Designing a minibinder against an HTH hxlR-type protein

The target, an HTH hxlR-type domain-containing protein from Flavobacteriaceae: MKELLEKKACESKLGAIDDALYAIGGKWKLKIIIALKEGNKRFNELQRALDISARMLSRELKDLELNGFVERKVYTDTPVIIEYELTDYSNSLSDILEALSSWGIKHRKKLIEERS

The starting design, a 64-residue minibinder: PSIEELLVERLRLTAEAVDKALEEALAQDPDDEDDEAAVANLTRAVDAHDPVQDAYEEYIKEQQ

The site spans the target's helical residues from Phe43 to Leu66 and the strands and loop from Arg72 to Tyr84. All structures and binding outcomes here are computed, and none has been tested by experiment. The starting design has no reliably predicted position on the target.

What do D50N and Y56V do in the binder's second helix? The predicted effect is negative. They remove a charge and an aromatic ring, but neither version docks convincingly, so contacts cannot explain the decline.

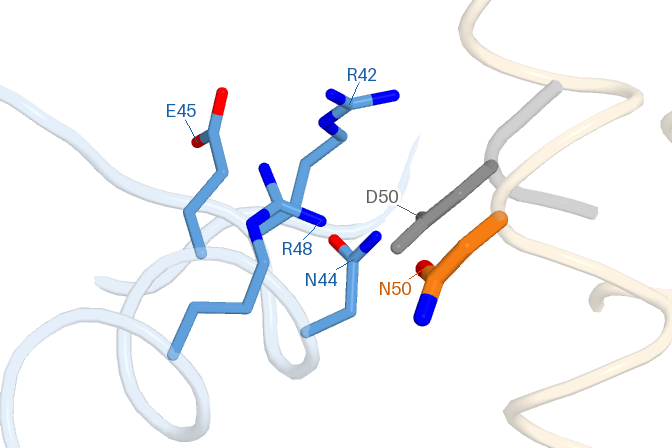
D50N near target Arg42, Asn44 and Arg48, with the old side chain gray, the new one orange and target residues blue. The close-ups each come from a single predicted structure, whose polar contacts are dashed; some don't hold up in repeat predictions, and the text doesn't count them.

How does that helix take D50L and D54A? The pair is computed to be unfavorable. Two acids become nonpolar, and the binder still has no clear placement.

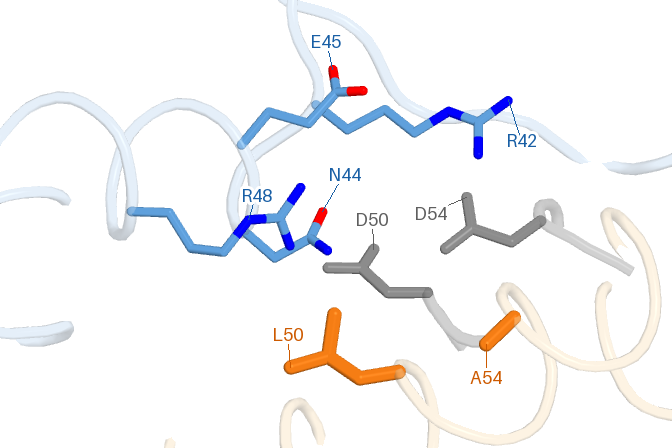
D50L and D54A near target Arg42, Asn44 and Arg48.

What about E23Y in the first helix, P30F in the loop and V39I in the second helix? The calculation disfavors them. The added nonpolar bulk yields no dependable interface, and the starting design stays.

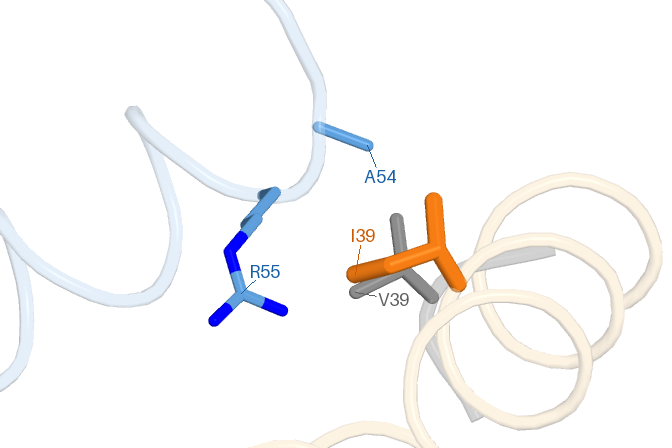
V39I near target Ala54 and Arg55.

How do L11T and D50E, one in each helix, fare? They are predicted to be damaging. A leucine becomes smaller and polar while an acid lengthens, again with no trustworthy contacts to interpret.

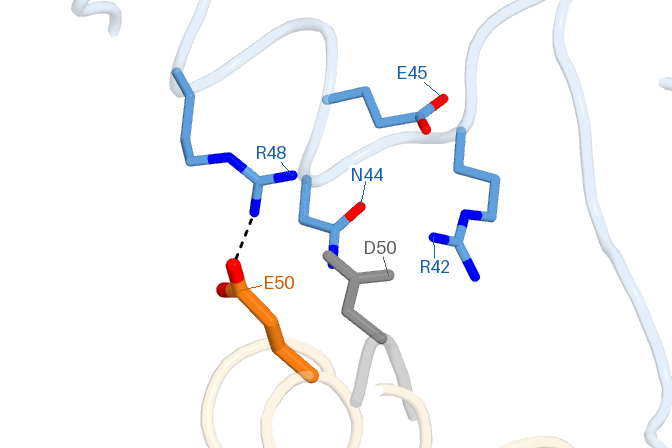
D50E near target Arg42, Asn44 and Arg48.

What follows from A25F in the first helix, P30E in the loop and V46Y in the second helix? The predicted effect is strongly positive, and this becomes the best design so far. The binder now docks convincingly. Its Phe25 lies against target Arg55, Ser58 and Arg59, with a backbone hydrogen bond to Arg59. Its Tyr46 rests on target Phe43 and hydrogen bonds to Tyr84 and, through backbone, to Asn44. Its Glu30 touches target Arg59 but sits near the like-charged Asp63. The two rings plausibly anchor the helices, though no replacement is tested alone.

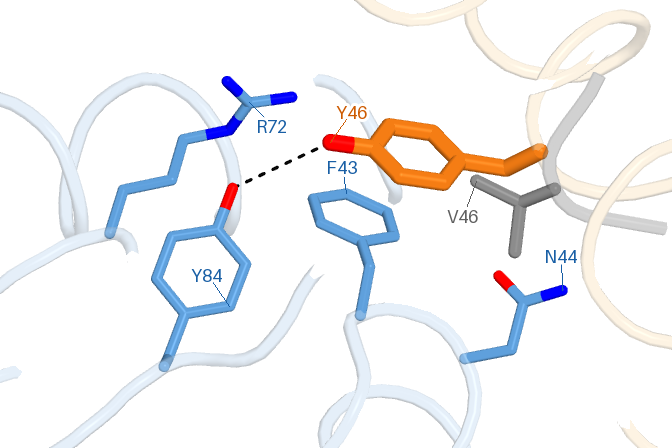
V46Y among target Phe43, Asn44, Arg72 and Tyr84.

What happens with E30F and Y46I? The calculation strongly disfavors them, and the docking is lost. Phenylalanine removes the charge near target Asp63, but isoleucine lacks the ring and hydroxyl that met target Phe43 and Tyr84, which may be the greater cost.

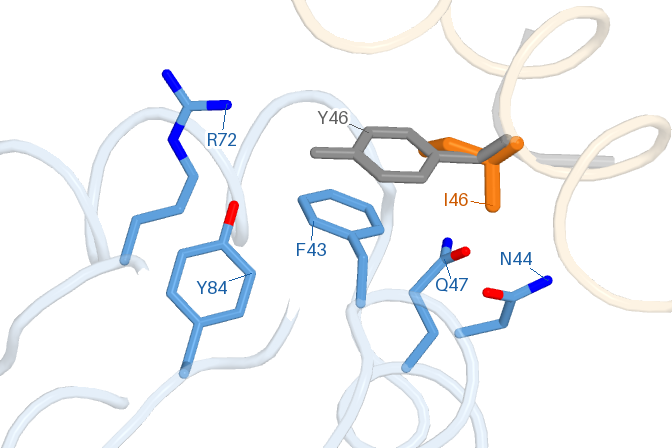
Y46I among target Phe43, Asn44 and Tyr84.

How do A15E in the first helix and L42A in the second compare? They are computed to be highly unfavorable, leaving no reliable placement. Binder Ala15 sits against target Val80, probably a poor neighbor for a charge. Binder Leu42 only grazes target Ala54 and Ser58, though it might also support the binder's fold.

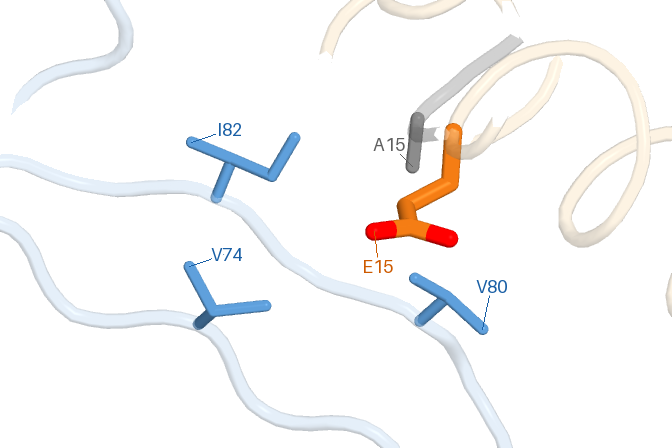
A15E near target Val74, Val80 and Ile82.

What comes of F25I, the loop replacement D31E and Y46P? The predicted effect is sharply negative, with no convincing complex. Both rings go, giving up their fit against target Arg59 and Phe43, and proline tends to break helices. Binder Asp31 has no steady target contact to lose.

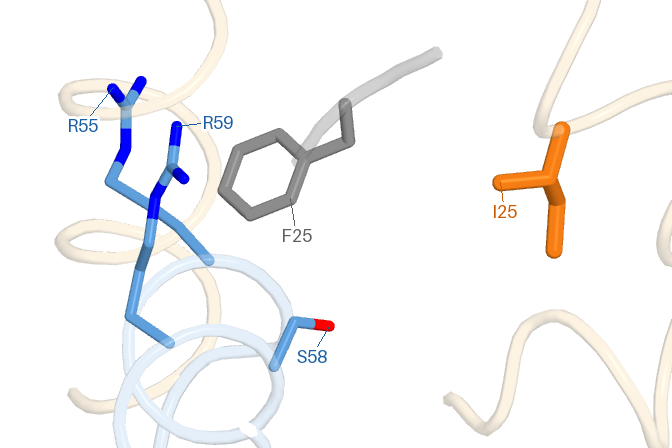
F25I, laid onto the earlier design's pose, near target Arg55, Ser58 and Arg59.

And R12W in the first helix with D47H in the second? These are predicted to be severely damaging, and the placement becomes uncertain. A rigid tryptophan may not fit where flexible Arg12 leans on target Val80. Binder Asp47 merely brushes target Asn44, so its contacts explain little.

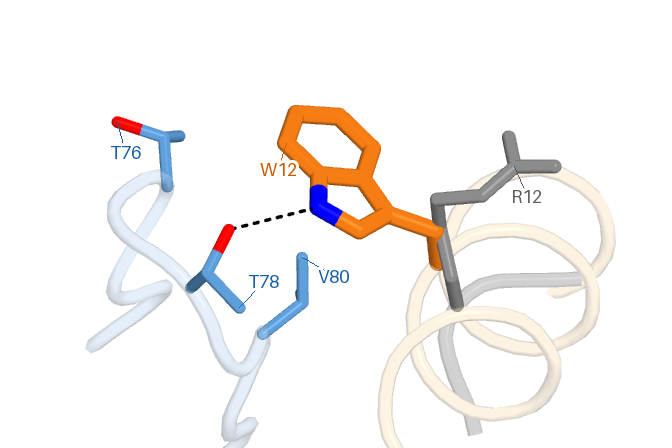
R12W near target Thr76, Thr78 and Val80.

What is the effect of L22I in the first helix with E30M? It is computed to be very unfavorable, and the binder no longer settles in place. Isoleucine branches near the backbone and may fit target Arg72 less well than leucine. Methionine removes the acid beside target Arg59. Either could be responsible.

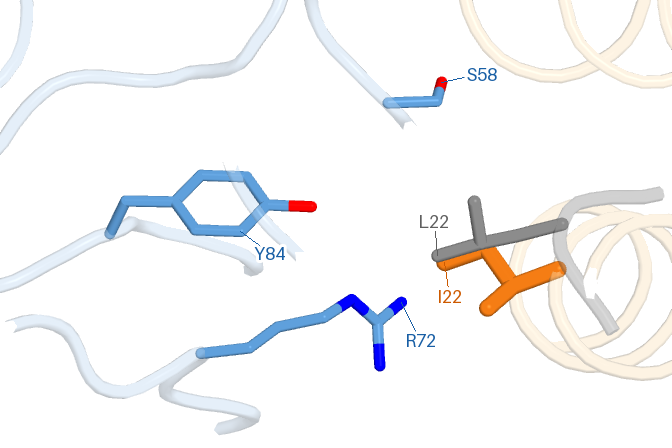
L22I near target Ser58, Arg72 and Tyr84.

How does the binder respond to F25A and, in the loop, Q28R? The calculation heavily disfavors the pair, finding no dependable docking. Alanine removes the ring spanning target Arg55, Ser58 and Arg59. Binder Gln28 has a backbone hydrogen bond to Arg59, so an arginine there might face repulsion.

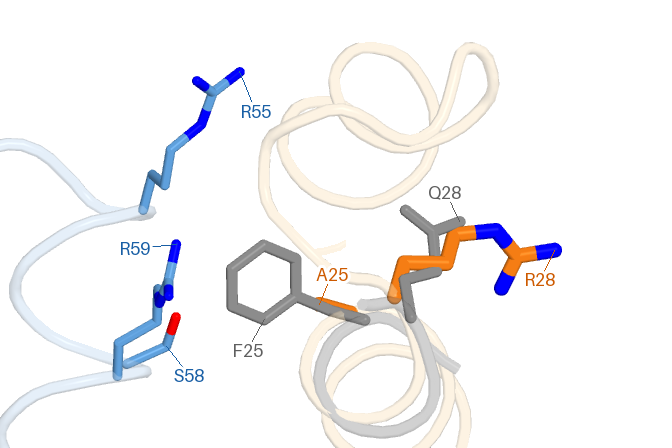
F25A and Q28R near target Arg55, Ser58 and Arg59.

What do V18F and L22A in the first helix do alongside Y46F? Their predicted effect is strongly negative, and the interface is no longer credible. Phe18 may crowd target Ile82, Ala22 offers target Arg72 less surface, and Phe46 lacks a hydroxyl for target Tyr84. These costs cannot be separated.

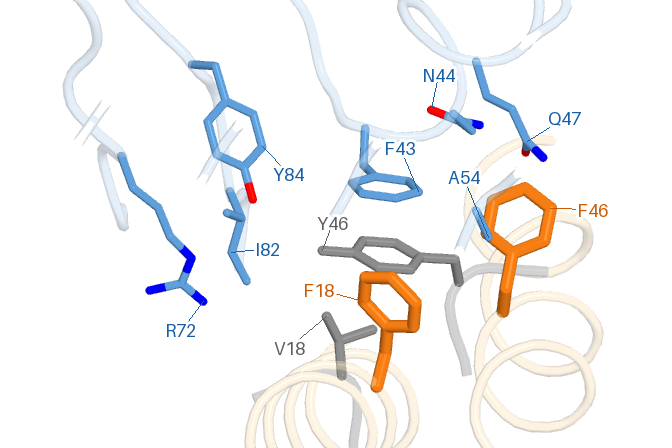
Y46F and V18F near target Phe43, Ile82 and Tyr84.

What about L22Y and L26M, both in the first helix? They are predicted to be advantageous, giving a new best design so far. Tyr22 keeps leucine's contact with target Arg72 and also lies against Glu65 and hydrogen bonds to it. Leu26 meets target Arg59 and Lys62, whereas Met26 meets Lys62 and Glu65. The backbone hydrogen bonds of binder Phe25 and Gln28 move from target Arg59 to Lys62, and Phe25 trades contact with Arg55 for Lys62. The gain may reflect this whole reseating.

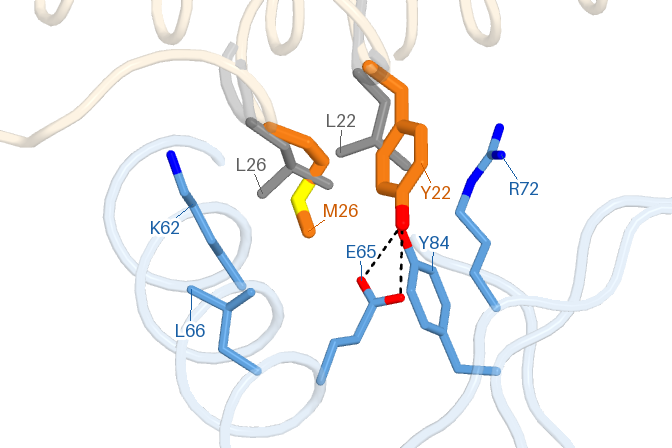
L26M and L22Y near target Lys62, Glu65 and Arg72, with the old binder laid onto the new pose.

How do A15I and V39F, one per helix, turn out? They are computed to be deeply unfavorable, erasing the reliable docking. Binder Ala15 already touches target Val80, and Val39 touches target Arg55 and Arg59, so either larger side chain could overfill its space.

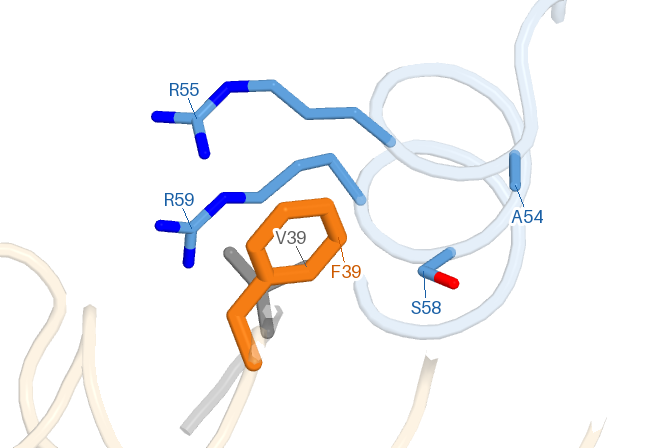
V39F near target Ala54, Arg55, Ser58 and Arg59.

What results from Q28L in the loop and Q53Y in the second helix? The calculation favors them, and both are carried forward. Leu28 keeps the backbone hydrogen bond to target Lys62. Tyr53 retains glutamine's contact with target Arg42 and adds Ile81, a suitable nonpolar partner for a ring. Binder Asp50 also gains a salt bridge with Arg42. The new contacts cluster around Tyr53, though its share is not isolated.

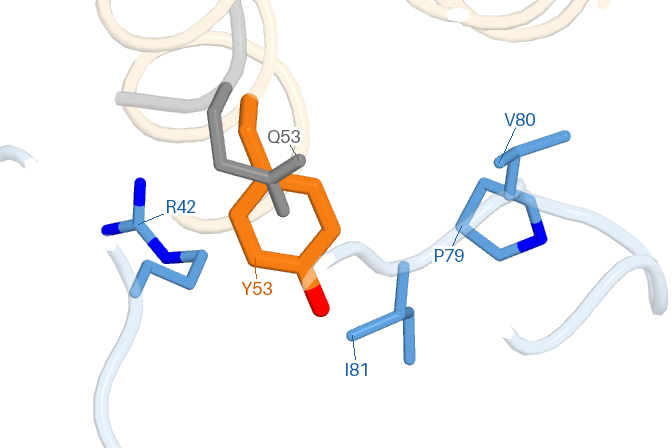
Q53Y near target Arg42, Pro79 and Ile81.

Where do V8D and V18A in the first helix lead? They are predicted to be tolerated, with little change, and are not kept. Asp8 only skims target Thr78 and Pro79, and Ala18 only skims Arg72 and Ile82, where the valines rest on Thr78 and Ile82 respectively. Binder Leu11 leaves target Pro79, while Tyr46 gains contact with target Tyr84, perhaps compensating.

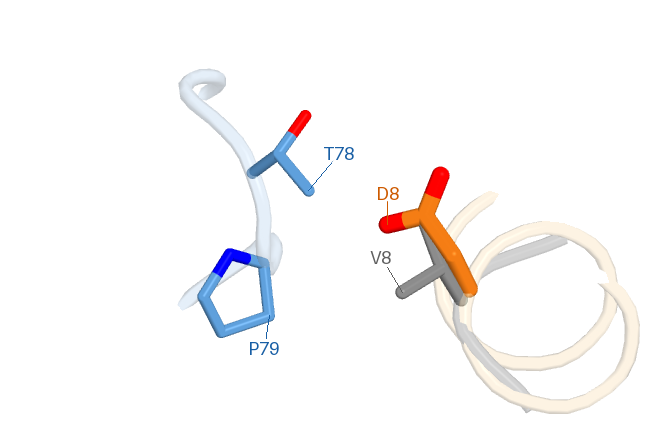
V8D beside target Thr78 and Pro79.

What do D19T in the first helix and L42M and E57M in the second bring? The predicted effect is negative. Thr19 reduces a salt bridge with target Arg72 to a hydrogen bond, a plausible cost. Met42 meets target Ser58 more fully, while Met57 loses a faint contact with target Arg42. Elsewhere, binder Asp50 gains a salt bridge with target Arg48 but loses its hydrogen bond to the Asn44 backbone, among other mixed shifts.

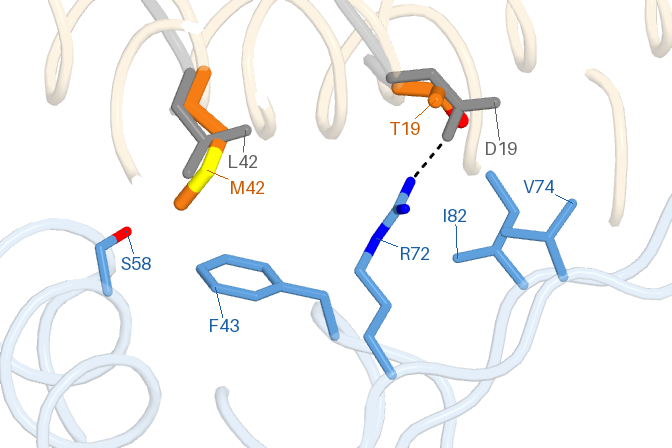
D19T and L42M near target Ser58, Arg72 and Ile82.

How does V8D fare with V39M and T43I in the second helix? The set is computed to be about neutral and is not adopted. Asp8 again loosens contact with target Thr78. Met39 keeps target Arg55 and swaps Arg59 for Ser58, while Ile43 adds Arg55 to threonine's contact with Ala54. Binder Glu36 loses its salt bridge with target Arg59, so gains and losses may cancel.

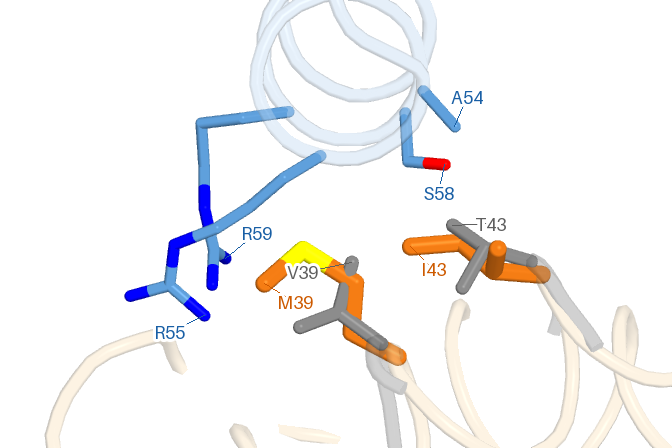
V39M and T43I near target Ala54, Arg55, Ser58 and Arg59.

The best design overall carries L22Y, A25F, L26M, Q28L, P30E, V46Y and Q53Y, and is predicted to be far better than the start: PSIEELLVERLRLTAEAVDKAYEEFMALDEDDEDDEAAVANLTRAYDAHDPVYDAYEEYIKEQQ

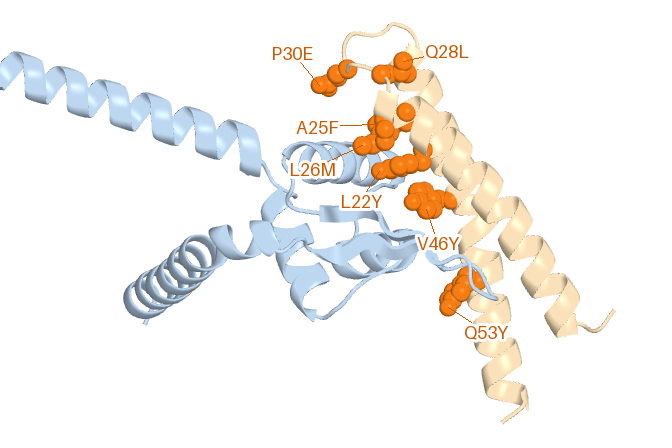
The whole final complex, with the target pale blue, the binder pale orange and the side chains that differ from the start as orange spheres.

For this target, the predictions favor aromatic side chains on both binder helices: Phe25 against target Ser58, Arg59 and Lys62; Tyr46 against Phe43, hydrogen bonding to Arg72 and Tyr84; Tyr22 at Glu65 and Arg72; and Tyr53 at Arg42 and Ile81. Binder Met26 adds flexible nonpolar contact with target Lys62, Glu65 and Leu66.

The favored design also meets the target's arginines with acids: binder Asp19 with Arg72, Asp35 and Glu36 with Arg59, Glu36 with Arg55, Asp50 and Asp54 with Arg42, and Asp54 with Arg48. Binder positions 8, 18, 39 and 43 allow some variation. The predictions caution against losing Phe25, Tyr46 or the charge of Asp19, against enlarging Ala15, and against bulky rings at binder positions 12, 18 and 39. Each caution rests on replacements made in combination, so it remains an inference.